Student: The target is the Trp operon repressor from Xanthomonadales.

Target sequence: MEHLAALDSPEEIRWLLEQLLTDRELHDIGDRLHIYSLLVSGEYSQRAIAQLAKVSISKVERGASNARSPKVRAYFRKHFPA

Starting nanobody: QVQLQESGGGLVQAGGSLRLSCAASRSLFYLIIMNWYRQPPGMQRELVATITHRDVPTYADSVKGRFTISRDRARNTVYLQMNSLKPEDTGVYYCNAIDLLGLLLGAEDYWGQGTQVTVSS

The predicted pose of the binder on its target:
Amino acid sequence: MEHLAALDSPEEIRWLLEQLLTDRELHDIGDRLHIYSLLVSGEYSQRAIAQLAKVSISKVERGASNARSPKVRAYFRKHFPA
Amino acid sequence: QVQLQESGGGLVQAGGSLRLSCAASRSLFYLIIMNWYRQPPGMQRELVATITHRDVPTYADSVKGRFTISRDRARNTVYLQMNSLKPEDTGVYYCNAIDLLGLLLGAEDYWGQGTQVTVSS
């Protein structure tokens, strides 16, 4: 049984991830989440996202490629504010 | 629940300096982005500066070289040092915090109430 799936509270999920992951892993996840939030906003070019998030353009391109999946797009539109 | 409180605004002559502070009511977690926005009179709110979850600053072109964002995690405070102020910098300045994990899980970002900055010519 997966413990993450059993958690109902955003605070518990956040806490657990912070216990299970290294600082480096958390920062890398943060980069990906930041890129997705900027992509979903629709306000920025990929080059502007790289500058704002201070990540390589290849990370932004990978995020944009992943966001082409209809399931990924639907998830992030549902969970990220416009 | 985090509450943000801005301070340090006021009236200043063109060419002057101000330092804005934004204090969080409690310790913020690892994946927090802090932003400064401003709303000039009669205009929409615009992003001025960001400090990422990795503590890396970024700036709007209009303020590069004049403004500096910094964060003191021990004091739960973010700062905006504003130098060489221009009348165009006049507006209400808002602090904003994004908990990236919280946002993914449906939480909203946090906003302060704003502090007025007025730059006279």

All structures and binding effects here are computed, not measured. What does G102L/L104F do to the nanobody?

Tutor: It is expected to enhance affinity, and both substitutions carry forward. In CDR3, G102 only grazes target R14, whereas leucine rests against target P10, E11 and R14. F104 keeps the old leucine's contacts with target L33, Y75, F76 and F80, and its backbone gains a hydrogen bond to Y75. Both plausibly bury more surface, but this step cannot divide the credit.

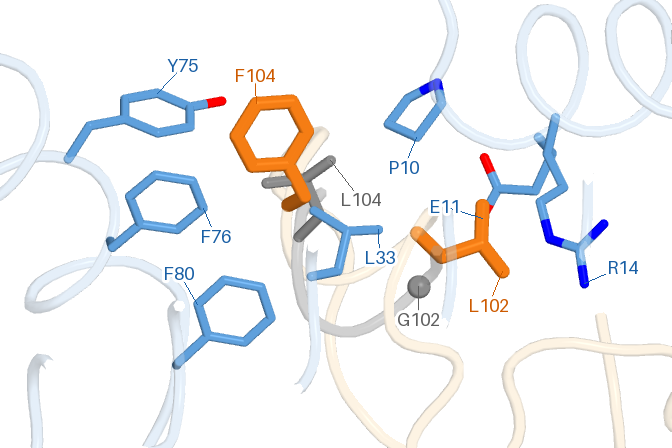
G102L/L104F beside target P10, E11, R14, L33, Y75, F76 and F80, with old side chains gray, new ones orange and target residues blue. The close-ups each come from a single predicted structure, whose polar contacts are dashed; only those that persist from model to model count as bonds in the text.

Student: What about T52G/L100M?

Tutor: It underperforms the best design so far in silico and is dropped. In CDR2, glycine gives up T52's contact with target H34, which also loses binder I33. In CDR3, methionine keeps target L33 and H34 and adds G30. Thinner packing around H34 may be the cost.

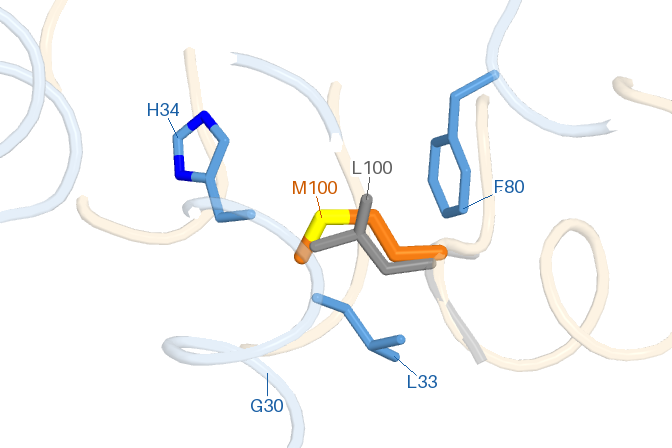
L100M beside target G30, L33, H34 and F80.

Student: And L103T alone?

Tutor: This step outperforms in silico, so T103 stays. Both side chains lie against target F80. Elsewhere, binder T52 gains a hydrogen bond to the backbone of target L52, and target G30 trades binder L31 for L100. The local contacts do not explain the gain.

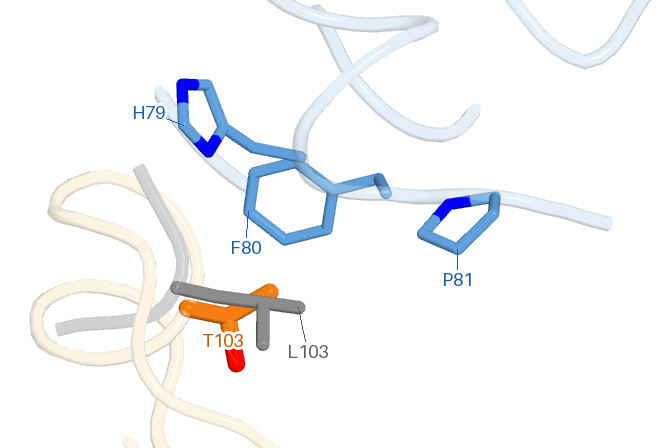
L103T near target H79, F80 and P81.

Student: How does H53E/L101R fare?

Tutor: It is expected to reduce affinity sharply and is discarded. No reliable binding arrangement emerges, so only the old contacts offer clues. H53 in CDR2 hydrogen-bonds to target D31, while L101 in CDR3 lies against target R14, L17 and L33. Glutamate near D31 and arginine near R14 could each bring like charges together.

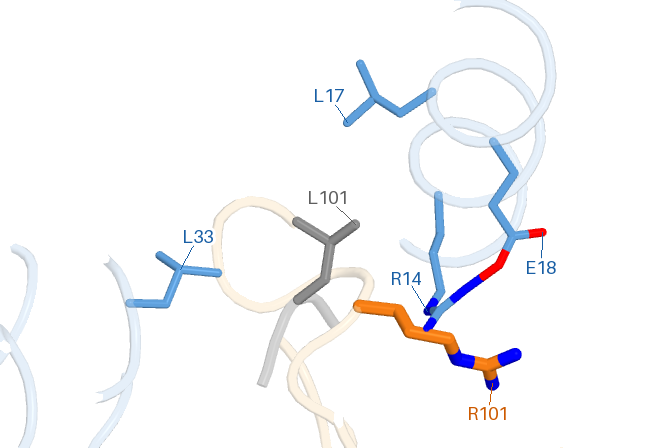
L101R, overlaid on the earlier design's pose, near target R14, L17, E18 and L33.

Student: What happens with I33S/F104I?

Tutor: The pair underperforms badly in silico and is set aside. Serine loses the contact that I33, in CDR1, makes with target H34. I104 still meets target L33, F76 and F80, but its packing and backbone hydrogen bond move from Y75 to H79. Either smaller side chain may fill its site less well.

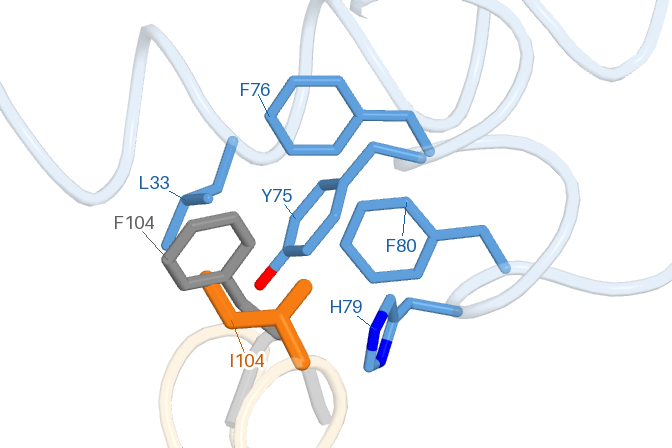
F104I among target L33, Y75, F76, H79 and F80.

Student: And T52K/V56F, both in CDR2?

Tutor: They are expected to reduce affinity greatly, and neither is kept. Beforehand, T52 touches target H34 and L52 and hydrogen-bonds to the latter's backbone, while V56 meets target L52 and K54. The variant cannot be placed with confidence, so crowding by the larger side chains is only a guess.

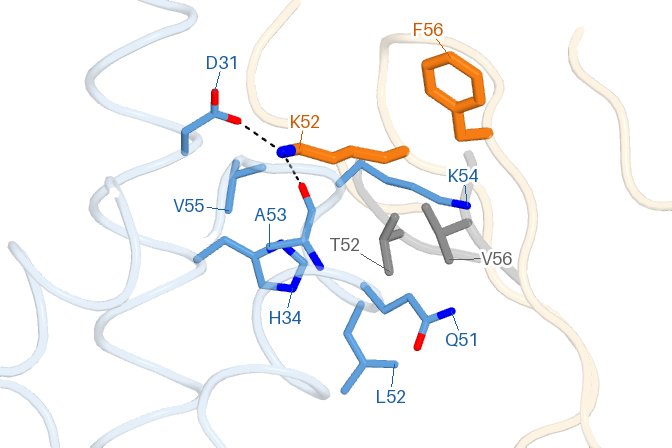
T52K/V56F near target D31, H34, L52 and K54.

Student: What does R54N/A107G do?

Tutor: It outperforms in silico and becomes the best design so far. In CDR2, R54 forms a salt bridge with target D31 and leans on H27 and K54. Asparagine still touches K54 and hydrogen-bonds to target H27, D31 and the A53 backbone, suggesting that a compact amide suits this polar patch. In CDR3, glycine loses most of A107's contact with target P10. Their separate effects are unknown.

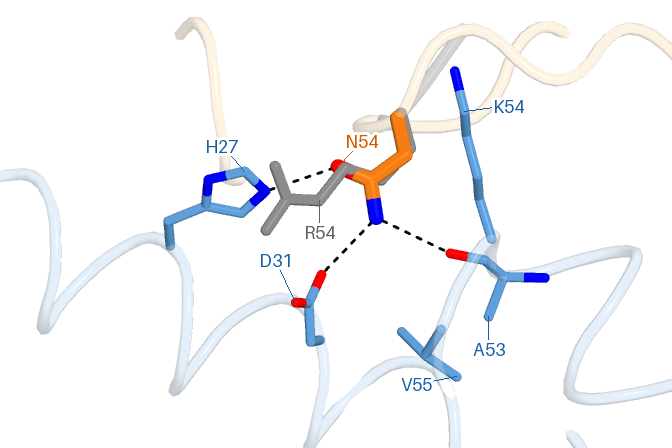
R54N beside target H27, D31, A53 and K54.

Student: How about I33W/H53F?

Tutor: In silico it underperforms by a wide margin and is dropped. Tryptophan meets target H34, as isoleucine does. F53 adds packing against target H27 and D31 to histidine's G30 and H34, but cannot make the hydrogen bond to D31. That loss, or tryptophan's bulk, may outweigh the added contact.

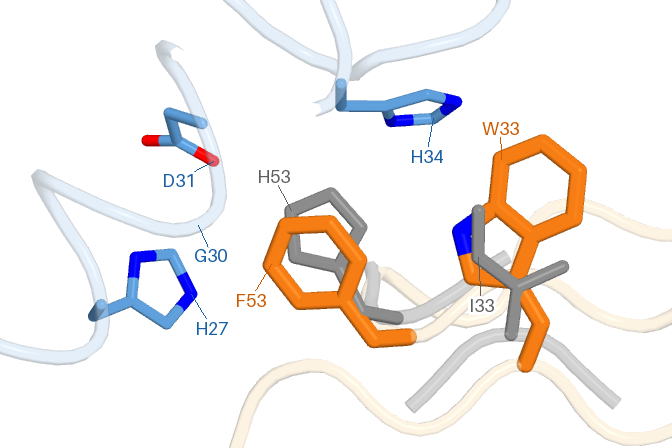
I33W/H53F beside target H27, G30, D31 and H34.

Student: And H53L/L102D?

Tutor: This step is expected to reduce affinity substantially, so it is not kept. L53 still touches target G30 and H34 but lacks the hydrogen bond to D31. D102 exchanges leucine's packing against target P10, E11 and R14 for a salt bridge to R14. That bridge may be poor compensation, especially near the acidic E11.

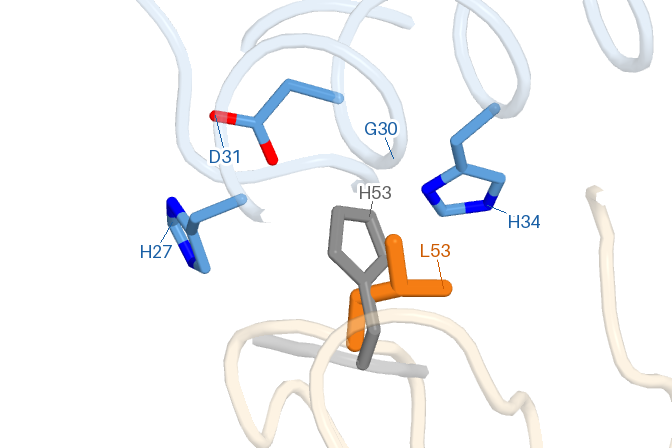
H53L beside target H27, G30, D31 and H34.

Student: What if F104L restores the original leucine?

Tutor: It underperforms in silico, so F104 stays. Leucine reaches the same target residues, L33, Y75, F76 and F80, while its backbone hydrogen bond shifts from Y75 to H79. This step isolates the position, and suggests that a ring fits this largely aromatic pocket better.

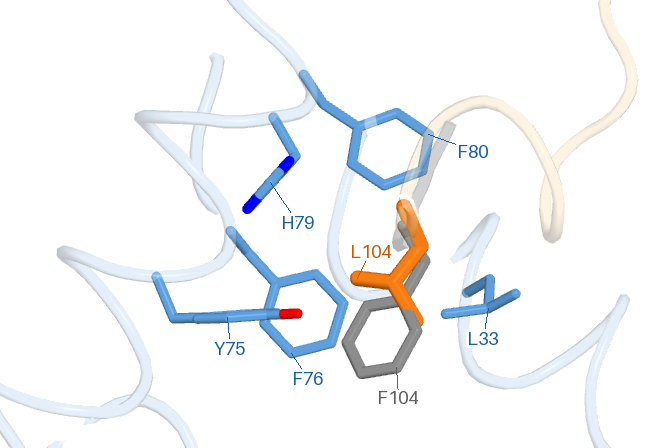
F104L among target L33, Y75, F76, H79 and F80.

Student: And F104R?

Tutor: Arginine is expected to reduce affinity severely and is rejected. No dependable complex is predicted. The pocket that holds phenylalanine probably offers little to offset burying a charge.

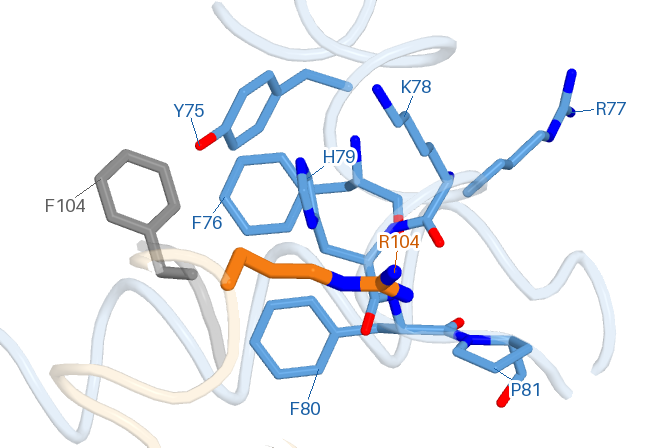
F104R, overlaid on the earlier design's pose, near target Y75, F76, H79 and F80.

Student: What comes of L28T/Y30F in CDR1?

Tutor: Predicted affinity is essentially unchanged, and the best design so far stands. L28 only brushes target R14, whereas threonine hydrogen-bonds to target E18. F30 keeps tyrosine's contact with target H27 and adds D23 and L26. Extra contacts need not bring a net gain.

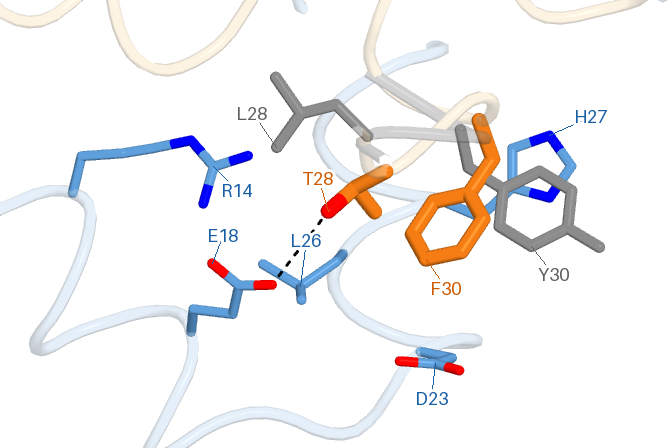
L28T/Y30F near target R14, E18, D23, L26 and H27.

Student: What about G106A in CDR3?

Tutor: It underperforms heavily in silico, so glycine remains. G106 skims target P10 and H79. Alanine settles against P10, but binder T103 loses target F80, L105 loses target R14, and F104 loses its backbone hydrogen bond to target Y75. Glycine may permit a loop shape that an added methyl disturbs.

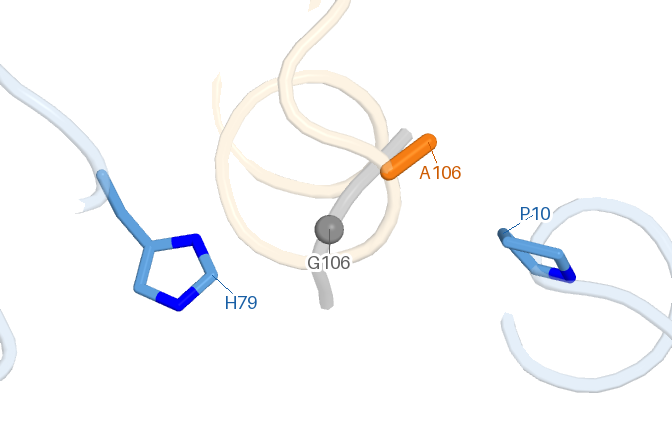
G106A near target P10 and H79.

Student: How does L102R/L105Y do?

Tutor: These CDR3 substitutions are expected to reduce affinity strongly, and both are dropped. R102 forms a salt bridge with target E11 but surrenders leucine's packing against P10, E11 and R14. Y105 keeps target P10 and I13 but loses R14. As with D102, a charge pair may be a poor trade for nonpolar contact, though neither substitution is tested alone.

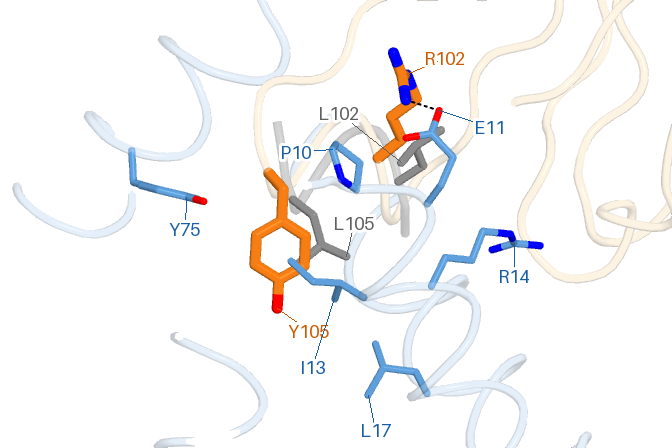
L102R/L105Y near target P10, E11, I13 and R14.

Student: And T58I/T103N?

Tutor: The pair underperforms in silico and is left behind. In CDR2, isoleucine turns a glancing contact with target L52 into a fuller one. N103 loses threonine's contact with target F80 and scarcely reaches H79, and binder L100 also loses F80. Uncovering that ring may explain the decline.

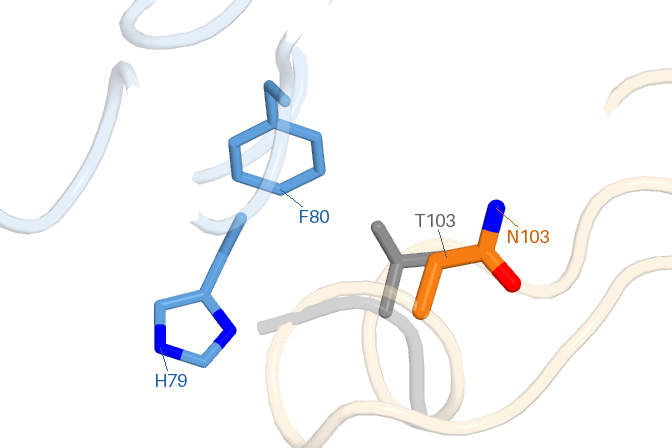
T103N near target H79 and F80.

Student: What does N54H/L101F give?

Tutor: It falls far short of the best design so far in silico and is not adopted. H54 keeps hydrogen bonds to target D31 and the A53 backbone but loses the one to H27. F101 adds target L26 and I29 to leucine's R14, L17 and L33. However, binder H53 and L100 lose target G30, and L102 loses target R14, so the ring may be displacing its neighbors.

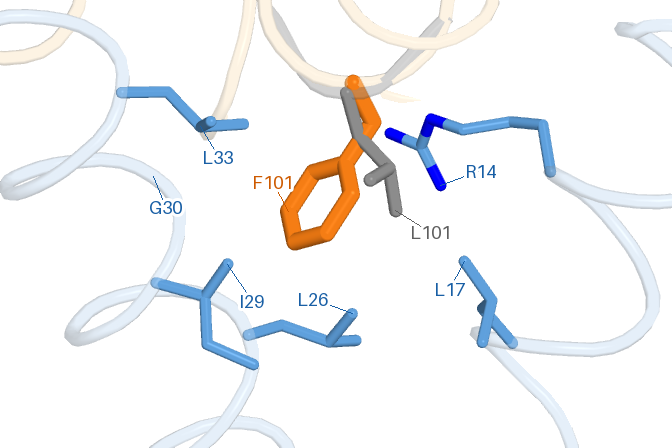
L101F among target R14, L17, L26, I29, G30 and L33.

Student: Which design is best overall?

Tutor: The one carrying R54N/G102L/L103T/L104F/A107G, which far outperforms the starting nanobody in silico and has a confidently predicted interface.

Final sequence: QVQLQESGGGLVQAGGSLRLSCAASRSLFYLIIMNWYRQPPGMQRELVATITHNDVPTYADSVKGRFTISRDRARNTVYLQMNSLKPEDTGVYYCNAIDLLLTFLGGEDYWGQGTQVTVSS

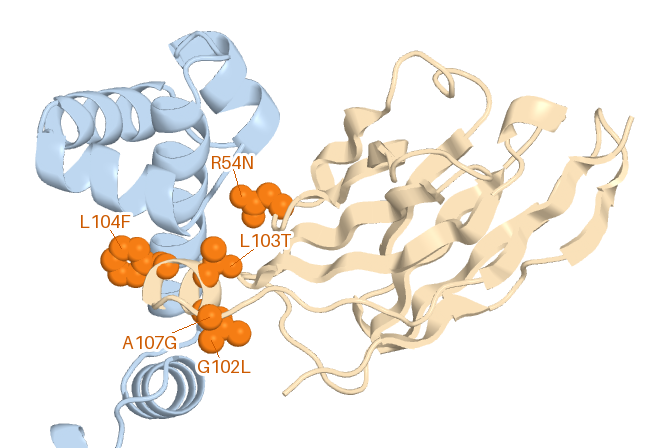
The whole final complex, with the target pale blue, the binder pale orange and the side chains that differ from the start as orange spheres.

Student: So what does this target want from a binder?

Tutor: The predictions favor a largely nonpolar CDR3. F104 occupies the pocket of target L33, Y75, F76 and F80, while leucines at 100, 101, 102 and 105 cover the surface around target P10, R14 and L33, and D99 pairs with R14. Threonine is preferred at 103, beside target F80, and glycine at 106.

In CDR2, they favor hydrogen bonding from H53 and N54 to target D31, and from N54 to target H27. Nearby, the modestly sized I33 and T52 rest against target H34, and V56 against target L52 and K54.

They argue most directly against leucine or arginine at 104 and alanine at 106. Less certainly, because those substitutions come in pairs, they discourage charges at 101 and 102, replacing H53, shrinking 33 or 52, and adding bulk at 33, 52, 56, 101 or 105.